Interviewer: The target is a HicA family toxin from the Parcubacteria group, possibly one domain of it: MSRLKNWSFKDLENFLRDYKFNLGHIEGSHYFFNGRVNGIDRVVQVIYSKKEKGGQSDKTMKFAVKHSGIPKEYFMEWKASRSVHNEIID

The starting binder is an antibody Fv, numbered sequentially along each chain: VH: EVQLVESGPGLVQPSQSLSITCTVSGFEFKYSQIHWVRQSPGKGLEWLGVIRALDRKYYNAAFISRLSITKDNSKSQVFFKMNSLQPNDTAVYYCDRRDKGENAVSYWGQGTLVTVSA VL: DVLMTQSPLSLPVSLGDQASISCRSSQTLLHSNGDNYLEWYLQKPGQSPKLLIYKASERAYGVPDRFSGSGSGTDFTLKISRVEAEDLGVYYCFQNLKRQNTFGGGTKLEIK

Modelled complex:
């Protein structure tokens, strides 16, 4: 069972910034982060809610993995140790 | 409870290979970083290498030609192999997990002494 | 290839003294995210190393507040405000910013 659990908005924002994504624009509650992974430009959407009572939804996290081009395993490693795989973002 | 235990041969003849197994329990091993460190008698700590997520590996440059780190997730084991040992490779060898998340704790094995006969 | 230089190599103290240990790196350890990737470990006689400080200044779980880390970039300091007998041993700084991690040479804290 390797789902990405207990990721807050701040956790996901920090993860994306550690992987050299930057906030591009905001549309309503949708925050769009821009980055470059494996030589490809990427956009990751994160949803902000003031009433957020848990982490990001499973759906949001699945899209973050898919759209960032970053392996799910690197998300999990980062959550455990805050380590970054710089080779995919150079 | 997180545990790491090194299991090694104790005594090795010159020019032979060293194999050490690090057996881990009490955490989700698959996505953790496992580091290898040694300490020669009366000397300081020397970092040897790490195995990371998706089996990414980084080695101390001085050892890269003779060191191999692998793992078996189904057995919760990390394997350390170093070729062409010399007497100055005599040391206590450690495996460790470094966790800087919410707990900010490091977990080290007790170490295993490897002696390379002179 | 980051060289980590500690001083002093040996630090004799009396119990209750303040102790100060220096670590200098050959390259900056400050990441663009604002964190310094510098750690301090204590190895007591006959034991495995234990993490004391990470990110240059953050105390690991269970570490007493008499331990403090400071510094940024290439110059770092570990201070112990009042040395106790349990603090004796060898202190190592460690960098984990670069792929090839590096320990410093160690500083032995011992009784005069």
């Amino acid at each position: 069972m390797s789902r990405l659990k207990n990721w807050s908005f701040k956790d996901l924002e920090n993860f994306l910034r550690d992987y050299k994504f930057n906030l591009g624009h905001i549309e309503g509650s949708h925050y769009f982060f821009n980055g470059r992974v494996n030589g490809i430009d990427r956009v990751v959407q994160v949803i902000y809610s003031k009433k957020e009572k848990g982490g990001q939804s499973d759906k949001t996290m699945k899209f973050a993995v898919k759209h960032s081009g970053i392996p799910k395993e690197y998300f999990m490693e980062w959550k455990a140790s805050r380590s970054v795989h710089n080779e995919i973002i150079d | 409870e997180v545990q790491l235990v090194e299991s090694g041969p104790g005594l090795v003849q010159p020019s032979q290979s060293l194999s050490i197994t690090c057996t881990v329990s009490g955490f989700e091993f698959k996505y953790s970083q496992i580091h290898w460190v040694r300490q020669s008698p009366g000397k300081g700590l020397e970092w040897l290498g790490v195995i990371r997520a998706l089996d990414r590996k980084y080695y101390n440059a001085a050892f890269i030609s003779r060191l191999s780190i692998t793992k078996d997730n189904s057995k919760s084991q990390v394997f350390f192999k170093m070729n062409s040992l010399q007497p100055n490779d005599t040391a206590v060898y450690y495996c460790d997990r470094r966790d800087k998340g919410e707990n900010a704790v490091s977990y080290w094995g007790q170490g295993t002494l490897v002696t390379v006969s002179a | 290839d980051v060289l980590m230089t500690q001083s002093p190599l040996s630090l004799p103290v009396s119990l209750g003294d303040q102790a100060s240990i220096s670590c200098r790196s050959s390259q900056t350890l400050l990441h663009s995210n604002g964190d310094n990737y510098l750690e301090w470990y204590l190895q007591k006689p006959g034991q495995s190393p234990k993490l004391l400080i990470y990110k240059a200044s953050e105390r690991a779980y269970g570490v007493p507040d008499r331990f403090s880390g400071s510094g940024s970039g290439t110059d770092f300091t570990l201070k112990i405000s009042r040395v106790e007998a349990e603090d004796l041993g060898v202190y190592y700084c460690f960098q984990n910013l670069k792929r090839q991690n590096t320990f410093g040479g160690g500083t032995k804290l011992e009784i005069k």

Where does it sit?

Designer: Mainly on the target's stretch from Pro71 to Glu87, which is part helix and part loop, with the light chain also reaching target Asp18. Structures and outcomes alike come from computational prediction, with nothing measured in a lab.

Interviewer: What does heavy-chain Tyr58 to Ile do, in CDR-H2?

Designer: It is predicted to diminish binding. Tyrosine hydrogen-bonds to target Glu87, and the mutant cannot be placed reliably. Isoleucine lacks both the hydroxyl and the flat ring, and either could matter here.

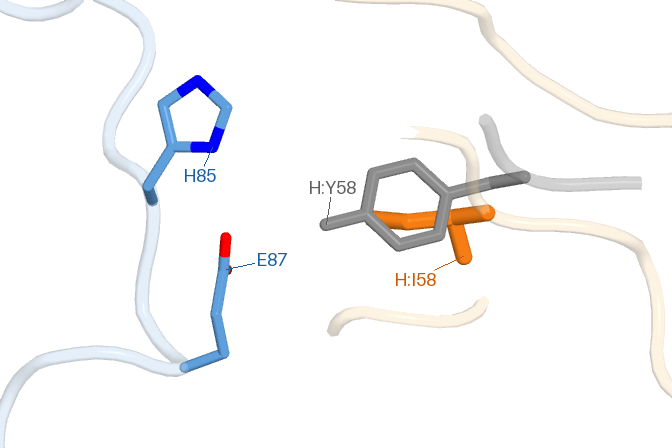
Heavy-chain Tyr58 to Ile near target His85 and Glu87, with the old side chain gray, the new one orange and the target blue. These views use one predicted model apiece and draw its polar contacts as dashes; the discussion ignores those that don't recur across predictions.

Interviewer: And heavy-chain Arg56 to Ser and Arg98 to His, with light-chain Tyr37 to Asn?

Designer: A predicted loss. Arg56 lies against target His85 and forms a salt bridge with Glu87, while the other two only graze target Ser81 and Arg82. Short, neutral serine cannot make that bridge, but the mutant's placement is uncertain and no swap is isolated.

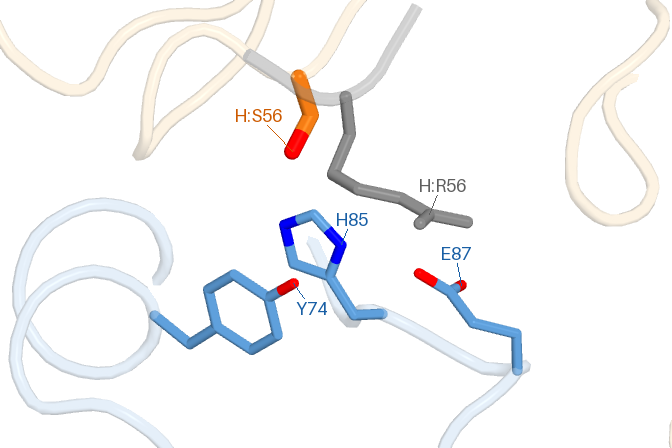
Heavy-chain Arg56 to Ser beside target Tyr74, His85 and Glu87.

Interviewer: What about heavy-chain Arg52 to Asn, Arg56 to Tyr and Tyr58 to Arg?

Designer: That is predicted to destabilize the complex. The arginines form salt bridges with target Glu77 and Glu87, respectively, and both rest on His85. Removing them along with Tyr58's hydrogen bond leaves no dependable arrangement, so the new arginine apparently cannot compensate.

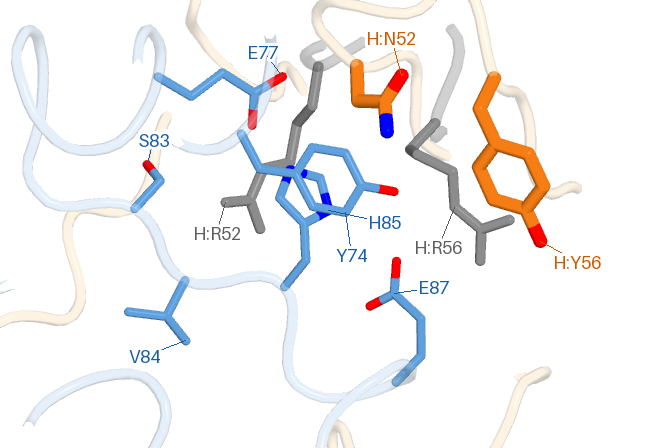
Heavy-chain Arg52 to Asn and Arg56 to Tyr near target Glu77, His85 and Glu87.

Interviewer: Heavy-chain Gln33 to Arg, in CDR-H1?

Designer: The swap is predicted to diminish binding. Glutamine sits against target Glu77 and hydrogen-bonds to Ser81 and Ser83. Arginine may be too long for that space despite the nearby acid, though its position is unresolved.

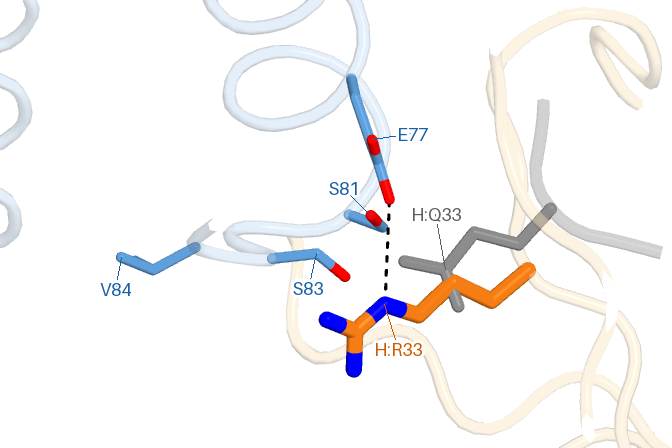
Heavy-chain Gln33 to Arg among target Glu77, Ser81 and Ser83.

Interviewer: Heavy-chain Ala53 to Val, in CDR-H2?

Designer: A predicted gain, making this the incumbent. Valine keeps alanine's packing on target Glu73, Tyr74 and Glu77, and adds a backbone hydrogen bond to Glu77. Its extra bulk probably seats the loop better on the helix. Some neighboring packing goes, but heavy-chain Arg52 and Arg56 gain hydrogen bonds to target His85 and Tyr74, as does light-chain His31 to target Asn86.

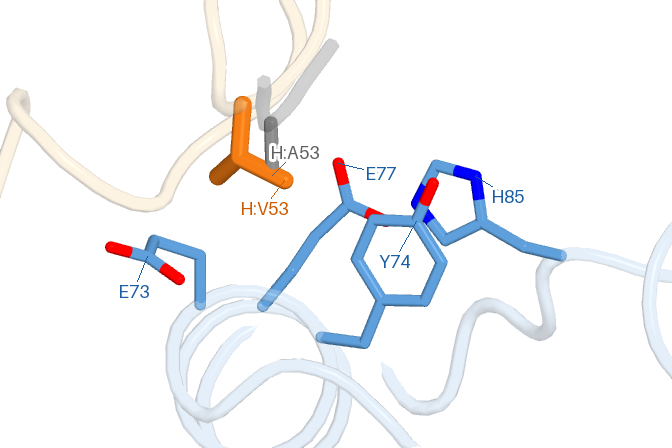
Heavy-chain Ala53 to Val against target Glu73, Tyr74 and Glu77.

Interviewer: Next door, heavy-chain Leu54 to His?

Designer: It is predicted to destabilize the complex severely. Leucine packs against target Glu73, and the mutant finds no convincing fit. A rigid, polar ring may suit that surface less well than an aliphatic side chain.

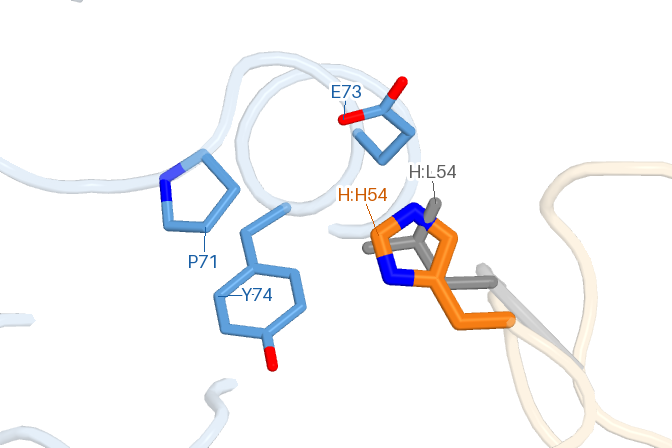
Heavy-chain Leu54 to His by target Pro71, Glu73 and Tyr74.

Interviewer: Heavy-chain Val53 to Ala, Asp55 to Arg and Asp99 to Asn together?

Designer: A large predicted loss, with no trustworthy placement. This undoes the valine gain, but the other swaps could contribute. Asp55 has no lasting target contact and Asp99 only brushes target Ala80 and Ser81, yet their charges might help shape the loops.

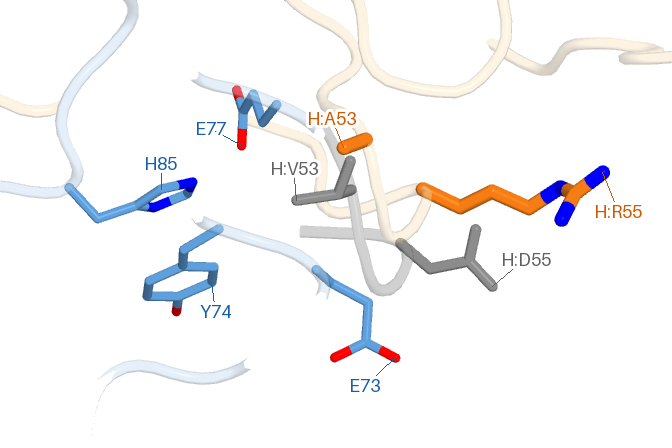
Heavy-chain Val53 to Ala and Asp55 to Arg near target Glu73, Tyr74 and Glu77.

Interviewer: Light-chain Leu97 to Lys, in CDR-L3?

Designer: Predicted binding is about level, so the incumbent stays. Either side chain just skims target Asn86, which may explain the tolerance. Elsewhere, heavy-chain Arg56 trades target Tyr74 for Glu87, and heavy-chain Leu54 regains Tyr74.

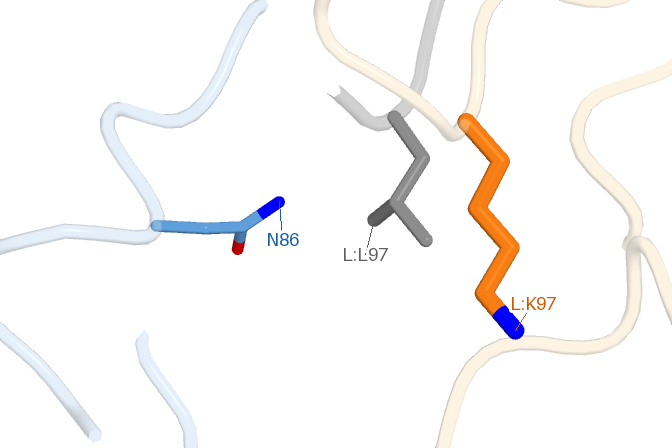
Light-chain Leu97 to Lys beside target Asn86.

Interviewer: Heavy-chain Arg52 to Trp?

Designer: That is predicted to diminish binding sharply. Arginine packs on target Glu77 and His85, forming a salt bridge with the first and a hydrogen bond with the second. Tryptophan offers bulk without charge, and the model cannot settle on a fit.

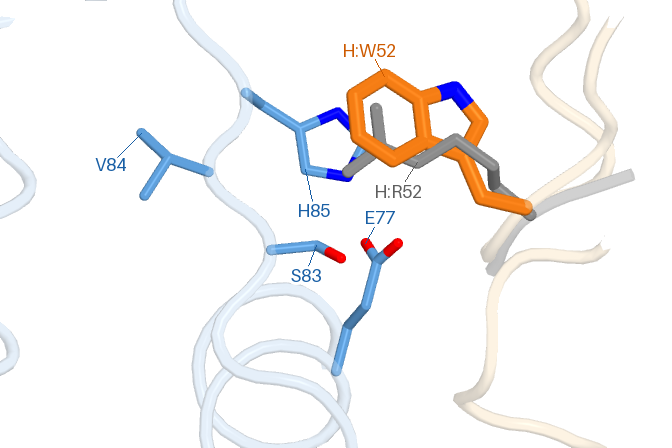
Heavy-chain Arg52 to Trp near target Glu77 and His85.

Interviewer: Heavy-chain Leu54 to Thr, with light-chain His31 to Tyr and Asn33 to Gln in CDR-L1?

Designer: The predicted loss is large. His31 hydrogen-bonds to target Asn86 and Asp90 and packs on Asn86 and Ile89, while Asn33 touches the target only lightly. Tyrosine may overshoot those partners, or threonine may fall short of leucine's packing on target Glu73. The mutant's geometry is too uncertain to say.

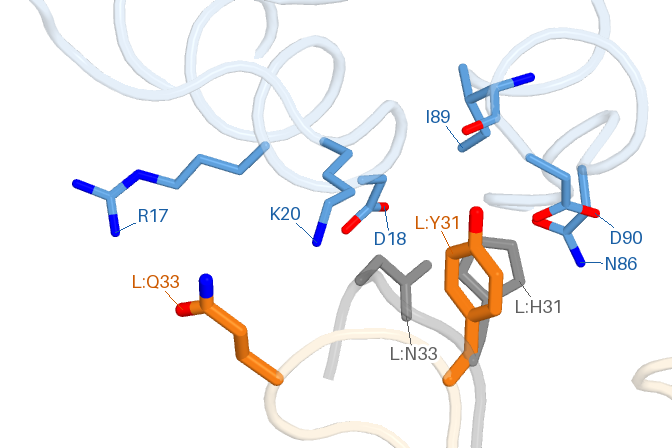
Light-chain His31 to Tyr and Asn33 to Gln, overlaid on the earlier pose near target Asp18, Asn86 and Asp90.

Interviewer: Heavy-chain Tyr58 to Phe?

Designer: No real change is predicted, and the incumbent stands. Here tyrosine hardly reaches target Glu87, and phenylalanine makes no steady contact, while heavy-chain Arg56 takes up that acid. The hydroxyl looks dispensable. Isoleucine's loss suggests the ring matters, although that was in the starting design.

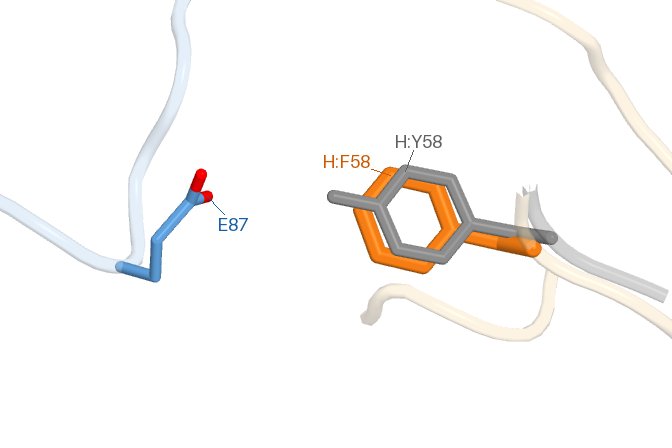
Heavy-chain Tyr58 to Phe near target Glu87.

Interviewer: Heavy-chain Arg52 to Asn on its own?

Designer: It is predicted to destabilize the complex greatly, leaving no reliable pose. Asparagine can hydrogen-bond, but it is short and neutral. Taken with tryptophan, this suggests the position needs both reach and positive charge to engage target Glu77 and His85.

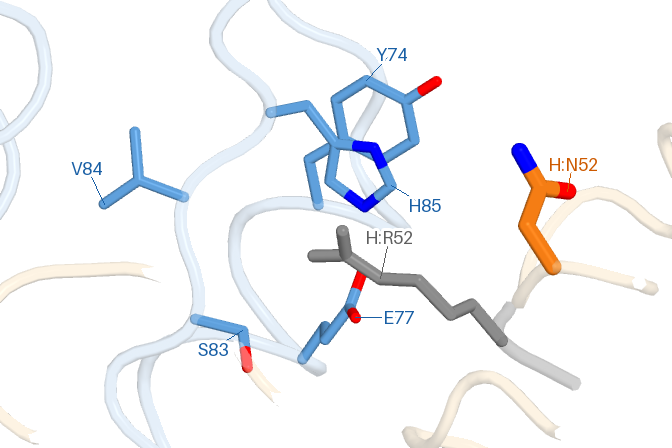
Heavy-chain Arg52 to Asn near target Glu77, Val84 and His85.

Interviewer: Heavy-chain Gln33 to Tyr and Val53 to Asp, plus light-chain His31 to Asn?

Designer: A steep predicted loss, with the placement unresolved. Gln33's hydrogen bond to target Ser83 and His31's bonds to Asn86 and Asp90 are both at stake. Aspartate also puts negative charge where valine meets target Glu73 and Glu77, so repulsion is plausible, though not isolated.

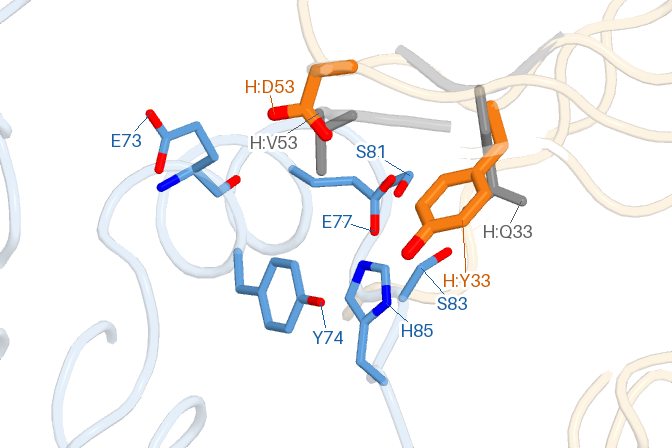
Heavy-chain Val53 to Asp and Gln33 to Tyr, overlaid on the earlier pose near target Glu73, Glu77 and Ser83.

Interviewer: Light-chain Ser32 to Ala, in CDR-L1?

Designer: Predicted binding holds roughly steady, so it is not kept. Serine's backbone hydrogen bond to target Lys20 gives way to alanine packing on that residue. Either small side chain seems acceptable.

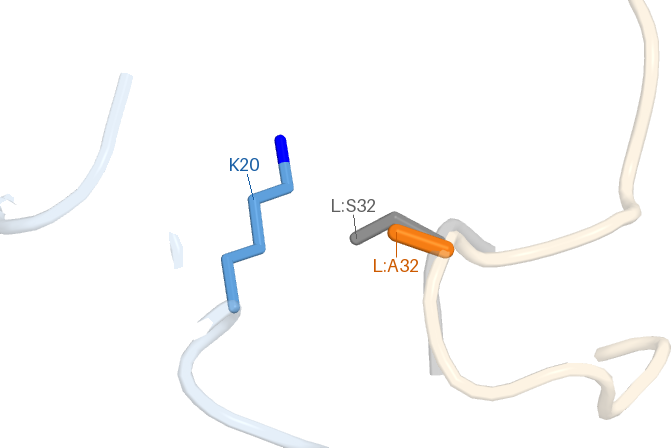
Light-chain Ser32 to Ala by target Lys20, with the old binder overlaid on the new pose.

Interviewer: Heavy-chain Lys100 to Phe, in CDR-H3?

Designer: It is predicted to boost binding strongly and becomes the incumbent. Both residues make the same backbone-to-backbone hydrogen bond with target Ser81, so direct contacts don't explain it. Heavy-chain Arg97 gains a hydrogen bond to target Ala80's backbone, and heavy-chain Asp99 now packs on Ser81, suggesting a better-seated loop.

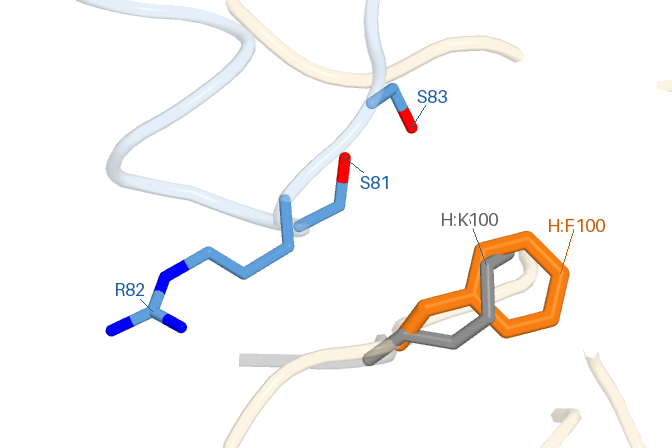
Heavy-chain Lys100 to Phe beside target Ser81, Arg82 and Ser83.

Interviewer: Heavy-chain Arg97 to Pro, in the same loop?

Designer: A large predicted loss, with no credible fit. Proline cannot donate arginine's hydrogen bond to target Ala80, and its ring restricts the backbone, which may distort the loop.

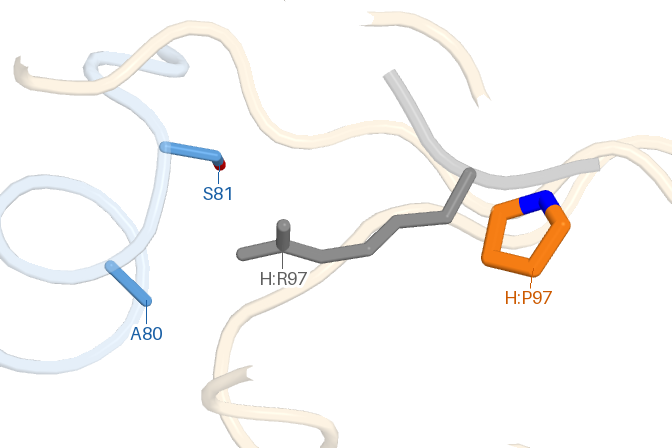
Heavy-chain Arg97 to Pro, overlaid on the earlier pose near target Ala80 and Ser81.

Interviewer: Heavy-chain Arg56 to Lys and Arg98 to Lys, with light-chain Asp35 to His?

Designer: Together they are predicted to stabilize the complex substantially, giving a new incumbent. Both lysines keep the positive charge. Lys56 only grazes target Tyr74, where arginine made a hydrogen bond, and position 98 still just brushes target Ser81. Asp35 had no steady partner, whereas histidine hydrogen-bonds to target Asp18, and light-chain Asn33 and Leu97 gain bonds to target Asn86. Replacing an acid near an acid could explain the gain, but no swap can be credited alone.

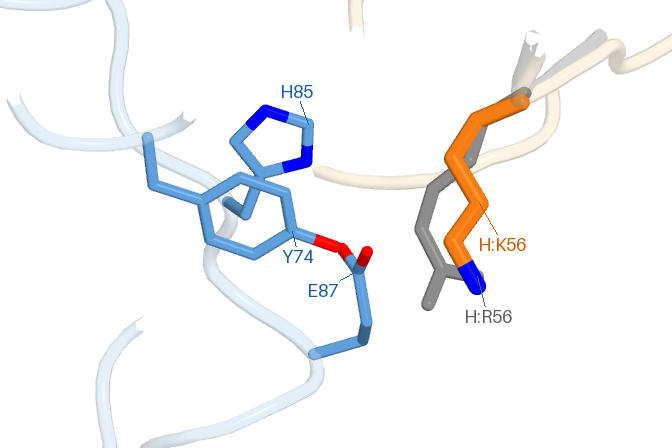
Heavy-chain Arg56 to Lys near target Tyr74, His85 and Glu87.

Interviewer: Which design is best overall?

Designer: This incumbent, a large predicted gain over the start with a confidently modelled interface. It carries heavy-chain Val53, Lys56, Lys98 and Phe100, and light-chain His35: VH: EVQLVESGPGLVQPSQSLSITCTVSGFEFKYSQIHWVRQSPGKGLEWLGVIRVLDKKYYNAAFISRLSITKDNSKSQVFFKMNSLQPNDTAVYYCDRKDFGENAVSYWGQGTLVTVSA VL: DVLMTQSPLSLPVSLGDQASISCRSSQTLLHSNGHNYLEWYLQKPGQSPKLLIYKASERAYGVPDRFSGSGSGTDFTLKISRVEAEDLGVYYCFQNLKRQNTFGGGTKLEIK

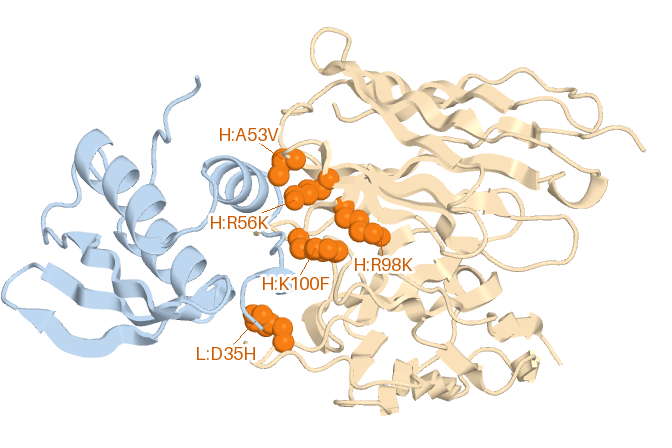
The final complex, with the target pale blue, the binder pale orange and changed side chains as orange spheres.

Interviewer: So what does this target want?

Designer: On the heavy chain, the predictions favor arginine at 52 for target Glu77 and His85, with aliphatic valine at 53 and leucine at 54 against the Glu73 helix. They favor Gln33 for target Ser83, Arg97 for target Ala80, phenylalanine at 100 and probably an aromatic ring at 58.

On the light chain, the favored design offers polar side chains, with His31 meeting target Asp90, Asn33 and Tyr37 meeting Asn86, and His35 meeting Asp18, though none is tested alone.

The predictions argue against neutralizing heavy-chain 52, or putting arginine at 33, histidine at 54 or proline at 97 on that chain. More tentatively, they suggest keeping acidic side chains away from the target's own acids.